# Reshaping a minibinder against an arthropod beta-N-acetylhexosaminidase

The surface to be covered on this arthropod beta-N-acetylhexosaminidase combines helices, beta strands and loops, with hydrophobic side chains lying among polar and charged ones.

Target sequence: MDQLEDFHKLVHLDLKGAPPRMSYYEQIFPIISSFGATGLLVEYEDMFPYHDKLAHLKTPHAYTREDILKLHELAAKSNLIIIPLMQTFGHFEFVLKHDENRAVREVESYPNTLCPTHPDSFPLVTELLTQIMNLHLIDKYLHIGADEVGISLGY

Starting minibinder, 75 residues: QLPSSMAIVARNEKELKEAKKELGIDKPPNVDGDGNPVPVYEDDTHKVYRLKDKDGNDYYLLKTKTGFFLLRIAN

Co-folded model of the target and the binder:
Amino acid sequence: MDQLEDFHKLVHLDLKGAPPRMSYYEQIFPIISSFGATGLLVEYEDMFPYHDKLAHLKTPHAYTREDILKLHELAAKSNLIIIPLMQTFGHFEFVLKHDENRAVREVESYPNTLCPTHPDSFPLVTELLTQIMNLHLIDKYLHIGADEVGISLGY
Amino acid sequence: QLPSSMAIVARNEKELKEAKKELGIDKPPNVDGDGNPVPVYEDDTHKVYRLKDKDGNDYYLLKTKTGFFLLRIAN
């Protein structure tokens, strides 16, 4: 049982594919708050404005830094916290599909899962988490997606 | 206990100390024969330590220039 879910009622925003425009959030955040939601679990994958050594991970459609800041503004107006979800370990295709990262795959031919004990896995995960943290008003918790392949697919 | 799907973010040593207390992490990182903490990973800007709570659960402390992450690693 996740302790964070015991404290908050989270609506999952899965940005895979085509991330919504901010005007959509202006309309729906008050509605989901009125239904008792207290937060948003925002799953970016390759829709985050990665930079520097991670710049190759983002798509052309990724949110900009300004979009992330606006998202926070709109969520706060509806009393919704934001918890970023950065898939690591078991749903890591958006990273592991890139040849630069083949060595850290758990199974080389299957770009789904990160090898958690490979020494190069730590700097990769650390840099991902750092870039996410730098653009979020994280109170305390960050969702990393680990250990939910069988049970947590419904997040 | 922190779910394996979650990390705690701490921006400074005070928040890190509070997070360790909340999680029951009362032991220092693994040490070498001279008593020095041994990171499981280190470069110019990052250090990673393995920590244990009272029940023997493993956590990873990721130290960066701007803060800390505590991750629980399920066995």

The structures and effects on binding described here are a prediction model's presumably reasonable guesses, and none has been measured. Each step makes one or two substitutions in the template, meaning the best design so far, and is judged against it. The first template is the starting design, which has no reliable placement on the target.

## Step 1: V9E and L62N

Binder V9 in strand 1 becomes glutamate and L62 in strand 4 becomes asparagine; neither has assignable contacts. The pair is expected to hurt. The variant also lacks a reliable placement, so contacts cannot explain why.

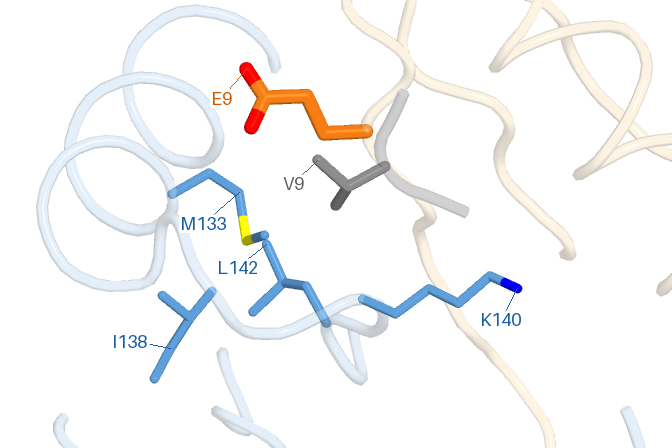
V9E near target M133, I138, K140 and L142, with the old side chain gray, the new one orange and target residues blue. These views use one predicted model apiece and draw its polar contacts as dashes; the text follows the consensus of the predictions, so the two can differ.

## Step 2: M6Q

Glutamine replaces binder M6 in strand 1, whose partners are undefined. The modelled interaction gets weaker. Placement remains uncertain, but the similar size of these side chains suggests that added polarity is the problem.

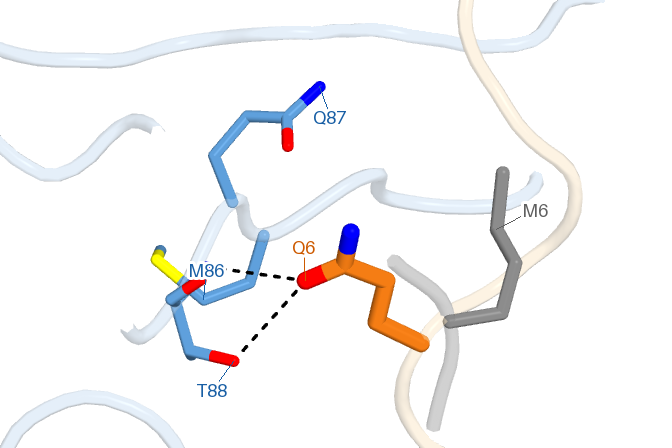
M6Q near target M86, Q87 and T88, with the old binder laid onto the new pose.

## Step 3: S4H and T64P

Two binder loop residues without defined contacts change, S4 to histidine and T64 to proline. The modelled interaction gets much stronger, and both enter the template. The binder now has a credible pose: P64 rests against target T126, while H4 grazes target I144. Proline may stiffen its loop usefully, though the two effects cannot be separated.

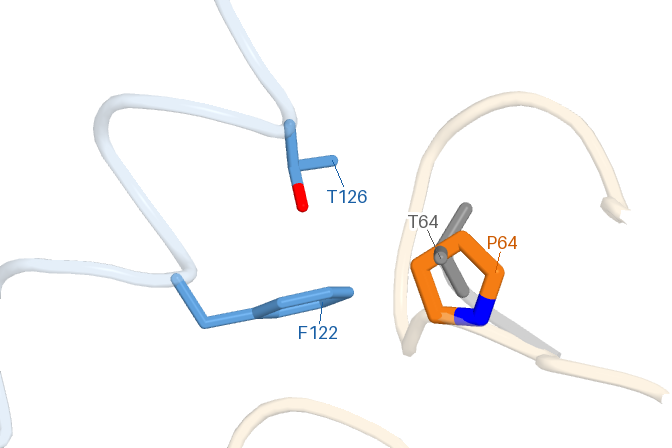
T64P near target F122 and T126, with the old binder laid onto the new pose.

## Step 4: T45P and R72Q

Binder T45, a loop residue against target P123, becomes proline, and R72, meeting target I144 from strand 5, becomes glutamine. Together they are expected to hurt badly. The binder loses its defined placement, perhaps because proline distorts this loop, although either substitution could be responsible.

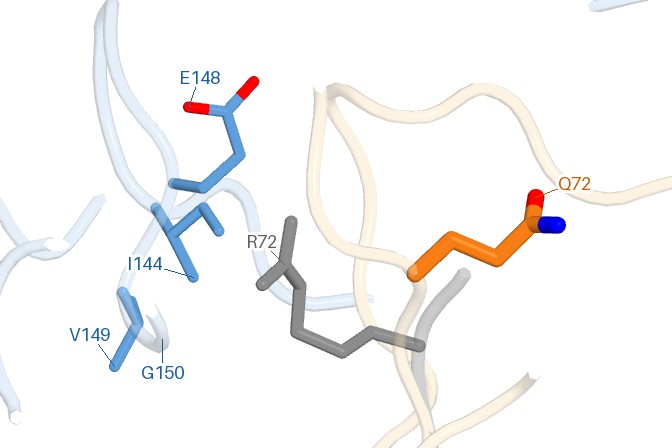
R72Q near target I144 and E148, with the variant laid onto the earlier pose.

## Step 5: R11E and F68Y

Binder loop residue R11 hydrogen-bonds to the backbone of target H136, L137 and D139, and F68 in strand 5 leans on target M133. With glutamate and tyrosine in their places, the modelled interaction gets far weaker. No dependable pose remains. Glutamate cannot replace arginine as a hydrogen-bond donor, a plausible cause, but tyrosine's hydroxyl may also contribute.

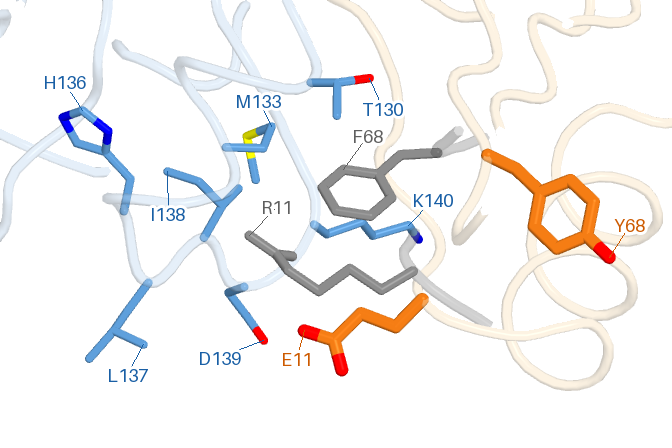
R11E and F68Y near target M133, H136, L137 and D139.

## Step 6: H46T

Threonine replaces binder H46 in strand 3, which touches target F122 and Y155 and hydrogen-bonds to the latter. This is expected to help, and T46 joins the template. It sits against target P123 and T126 instead. Short, beta-branched threonine favors strands and may fit this helix face more comfortably.

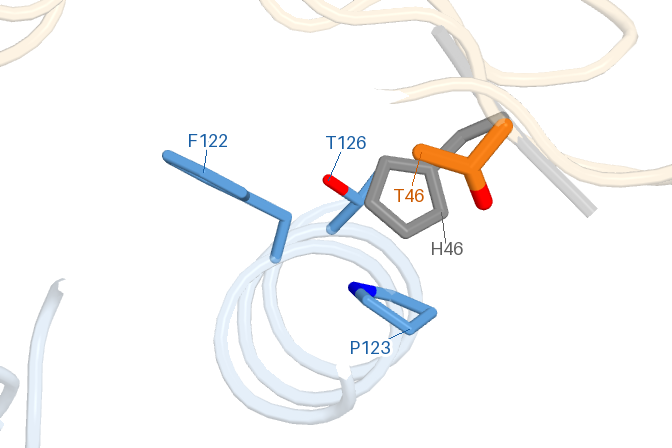
H46T near target F122, P123 and T126, with the old binder laid onto the new pose.

## Step 7: V48I and F69Y

Binder V48 in strand 3, against target F122, becomes isoleucine. F69 in strand 5, nestled among target L129, T130 and M133, becomes tyrosine. The result is a weaker modelled interaction. The binder shifts, I48 meets target Y155, and Y69 finds no lasting partner. A hydroxyl may suit that largely nonpolar patch poorly, though V48I could share the blame.

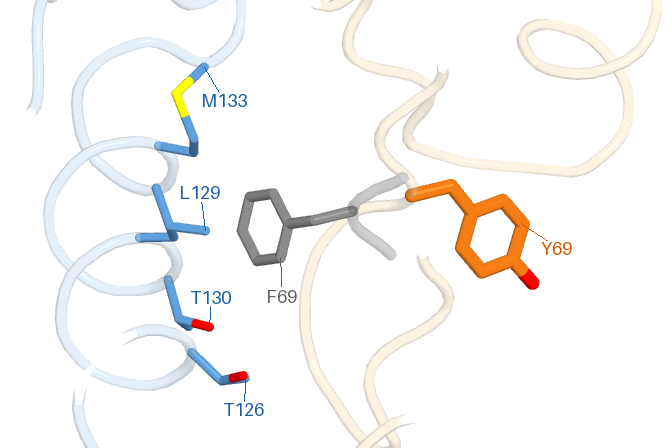
F69Y near target T126, L129, T130 and M133.

## Step 8: A7E and T45W

Binder A7 in strand 1 pairs its backbone with target L142 and touches target I144, while loop residue T45 only brushes target K53. Changing them to glutamate and tryptophan is expected to hurt greatly. The placement becomes unreliable; added charge or bulk may disrupt the strand pairing, or tryptophan may crowd its loop.

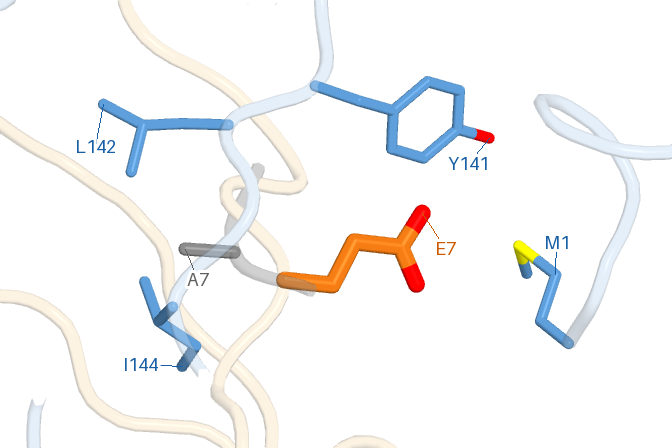
A7E near target Y141, L142 and I144, with the variant laid onto the earlier pose.

## Step 9: D43N and F69M

Asparagine replaces binder D43 in strand 2, which just reaches target P123, and methionine replaces F69 on target L129, T130 and M133. The modelled interaction weakens sharply. N43 settles against target P123, while M69 keeps target L129 and M133 but misses T130. Losing the ring may matter, though this pair alone cannot show it.

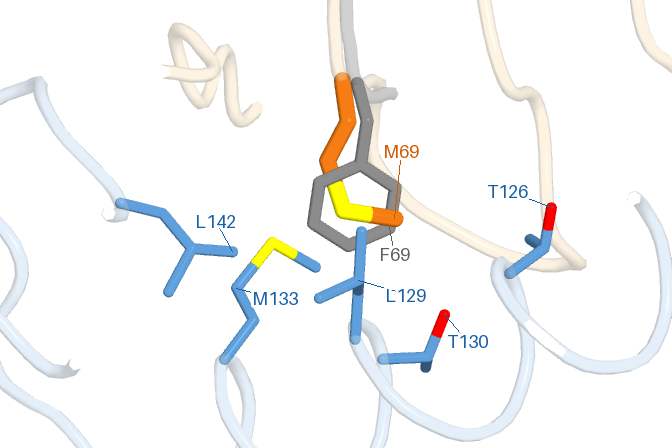
F69M near target L129, T130, M133 and L142.

## Step 10: F69M

Binder F69, on the same helical patch, now becomes methionine by itself. Even alone, the substitution is expected to hurt severely. M69 again misses target T130, and binder V9 loses its packing against target L142. A flexible chain probably fills this space less well than a broad, rigid ring.

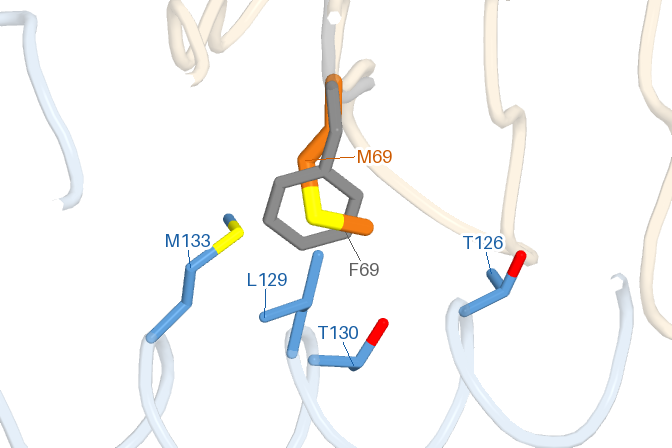
F69M near target T126, L129, T130 and M133.

## Step 11: S5G and R72P

Binder loop residue S5 hydrogen-bonds to target E148 and, through its backbone, to target H143 and I144. It becomes glycine, while R72, currently without a stable partner, becomes proline. The modelled interaction gets stronger, so both carry forward.

G5 keeps the backbone bonds and P72 grazes target I144. Binder M6 gains contact with target I83, and binder L71 with target L129. Altered backbone preferences at either position may let neighboring residues seat better.

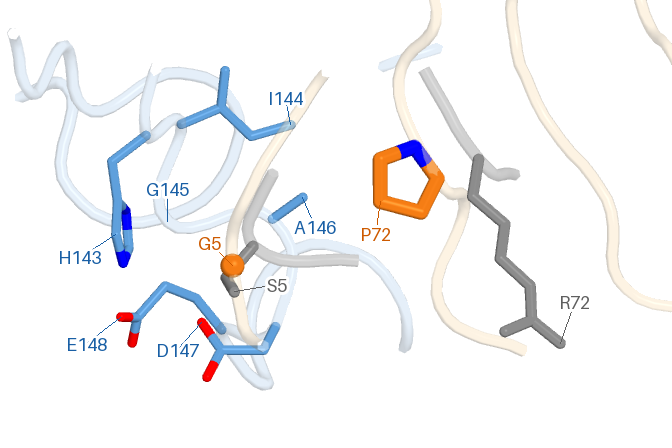
S5G and R72P near target H143, I144 and E148.

## Step 12: Y41L and P72I

Leucine replaces binder Y41, which covers target P119, F122 and P123 from strand 2, and isoleucine replaces P72 beside target I144. This combination is expected to hurt a great deal. L41 meets target F122 and L153, and I72 presses on target I144, but the binder moves and its T46 and Y60 lose their helix contacts. That rearrangement may outweigh the local gains.

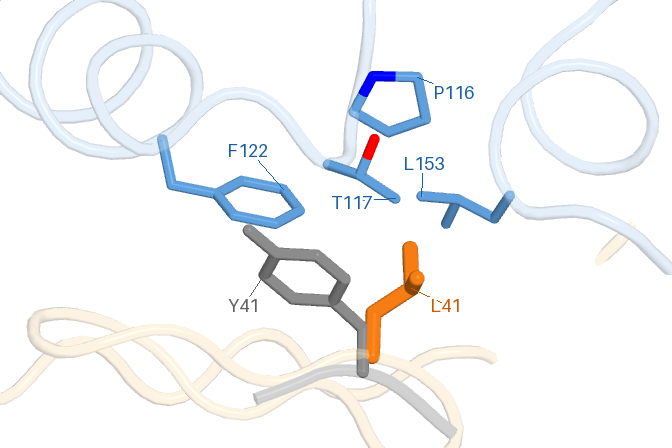
Y41L near target F122 and L153, with the old binder laid onto the new pose.

## Step 13: Y41F and F69M

Binder Y41, over target P119, F122 and P123, becomes phenylalanine. F69, now touching target L142 as well as L129, T130 and M133, becomes methionine. A much weaker modelled interaction follows. F41 retains its partners, whereas M69 keeps only target L129. Given step 10, methionine is the likelier cause.

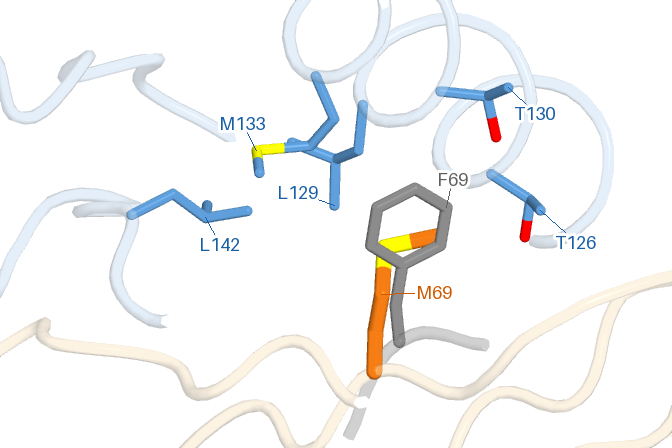
F69M near target L129, T130, M133 and L142.

## Step 14: Y41L and A74V

Binder Y41, with those same partners, becomes leucine, and A74, a loop residue making no lasting contact, becomes valine. The modelled interaction is essentially unchanged, and the template stays. L41 holds target P119 and P123, and V74 skims target L153. Leucine seems tolerable here, which casts suspicion on P72I in step 12 without isolating it.

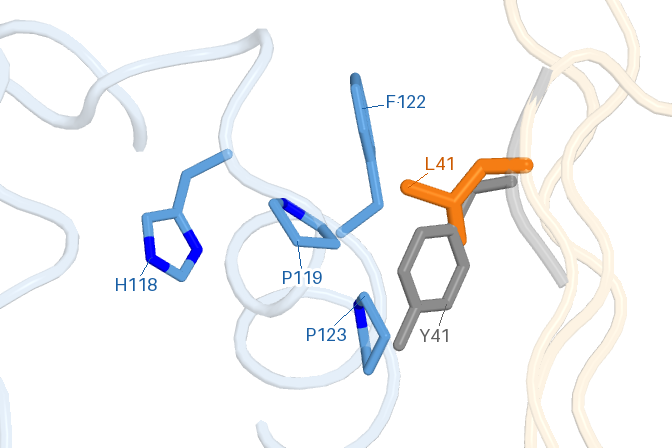
Y41L near target P119, F122 and P123.

## Step 15: M6Q and L71K

Binder M6 lies among target L4, I83, Y141 and H143, and binder L71 in strand 5 contacts target F89, L129 and I144. Substituting glutamine and lysine is expected to hurt heavily. No trustworthy pose survives. Both sites are mostly hydrophobic, so burying an amide or a charge is probably costly.

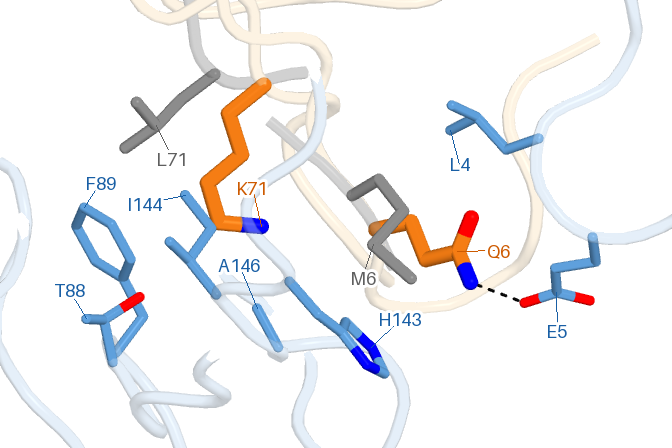
M6Q and L71K near target L4, F89, H143 and I144.

## Step 16: V40I

Binder V40 in strand 2, in light contact with target F122, grows to isoleucine. This is expected to make little difference and is not kept. I40 meets that ring more fully, but an extra contact evidently need not strengthen predicted binding.

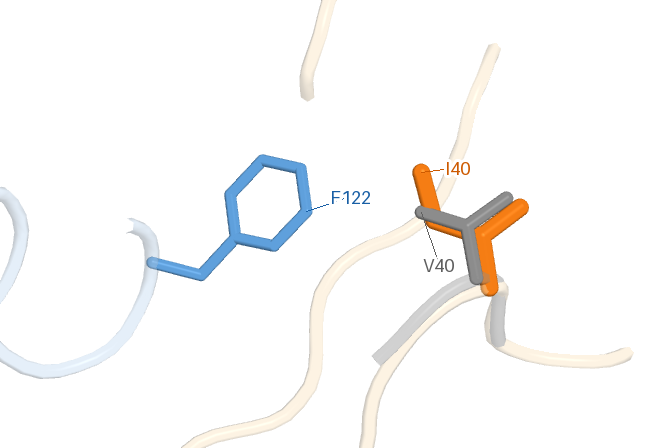
V40I beside target F122.

## Step 17: R11H and A74Y

Histidine replaces binder R11, whose hydrogen bond now goes to the backbone of target I138, and tyrosine replaces the unengaged A74. The modelled interaction gets stronger, and both are adopted. H11 preserves the bond, Y74 finds no steady partner, and binder T46 loses target P123. These contacts do not explain the gain.

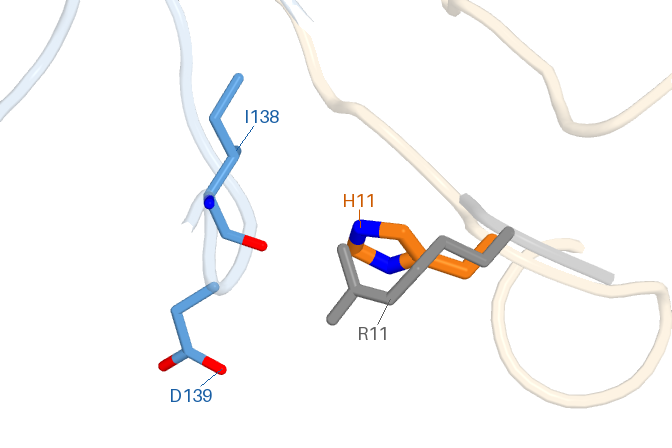
R11H near target I138 and D139.

## The final design

The best design carries S4H, S5G, R11H, H46T, T64P, R72P and A74Y. Its interface is confidently predicted, and its modelled interaction is far stronger than the starting design's.

Final sequence: QLPHGMAIVAHNEKELKEAKKELGIDKPPNVDGDGNPVPVYEDDTTKVYRLKDKDGNDYYLLKPKTGFFLLPIYN

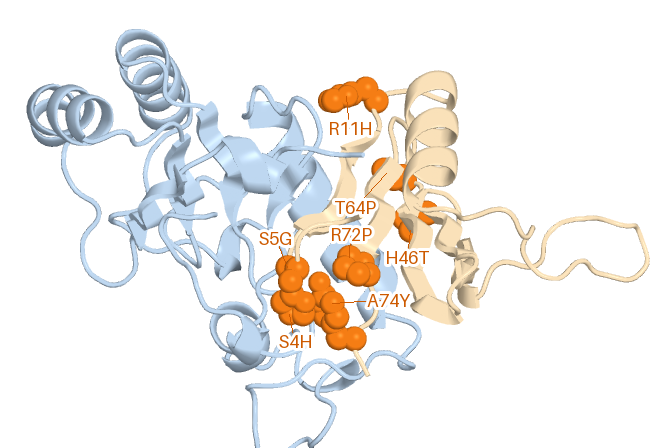
The final complex, with the target pale blue, the binder pale orange and side chains that differ from the start as orange spheres.

## What this target wants from a binder

The predictions favor backbone pairing flanked by hydrophobic packing. Binder G5, A7 and V9 pair with target I144, L142 and K140, respectively, while binder M6 sits among target L4, I83, Y141 and H143. Small residues appear suited to binder positions 5 and 7, and nonpolar ones to 6 and 9. Nearby, binder H11 hydrogen-bonds to the target backbone, and binder E22 forms a salt bridge with target K140.

Against target L129, T130 and M133, the predictions favor phenylalanine at binder position 69, with hydrophobic L71 alongside. Binder V40, Y41, V48 and Y60 surround target F122, with some latitude at 40 and 41. Target T126 is met by binder L62, P64 and T46, where compact threonine is preferred to histidine.

The clearest substitutions to avoid are F69M and M6Q, each expected to hurt alone. Glutamate at binder positions 7, 9 or 11, lysine at 71, tyrosine at 69, glutamine or isoleucine at 72, and proline or tryptophan at 45 also look unfavorable, though that evidence comes only from paired substitutions.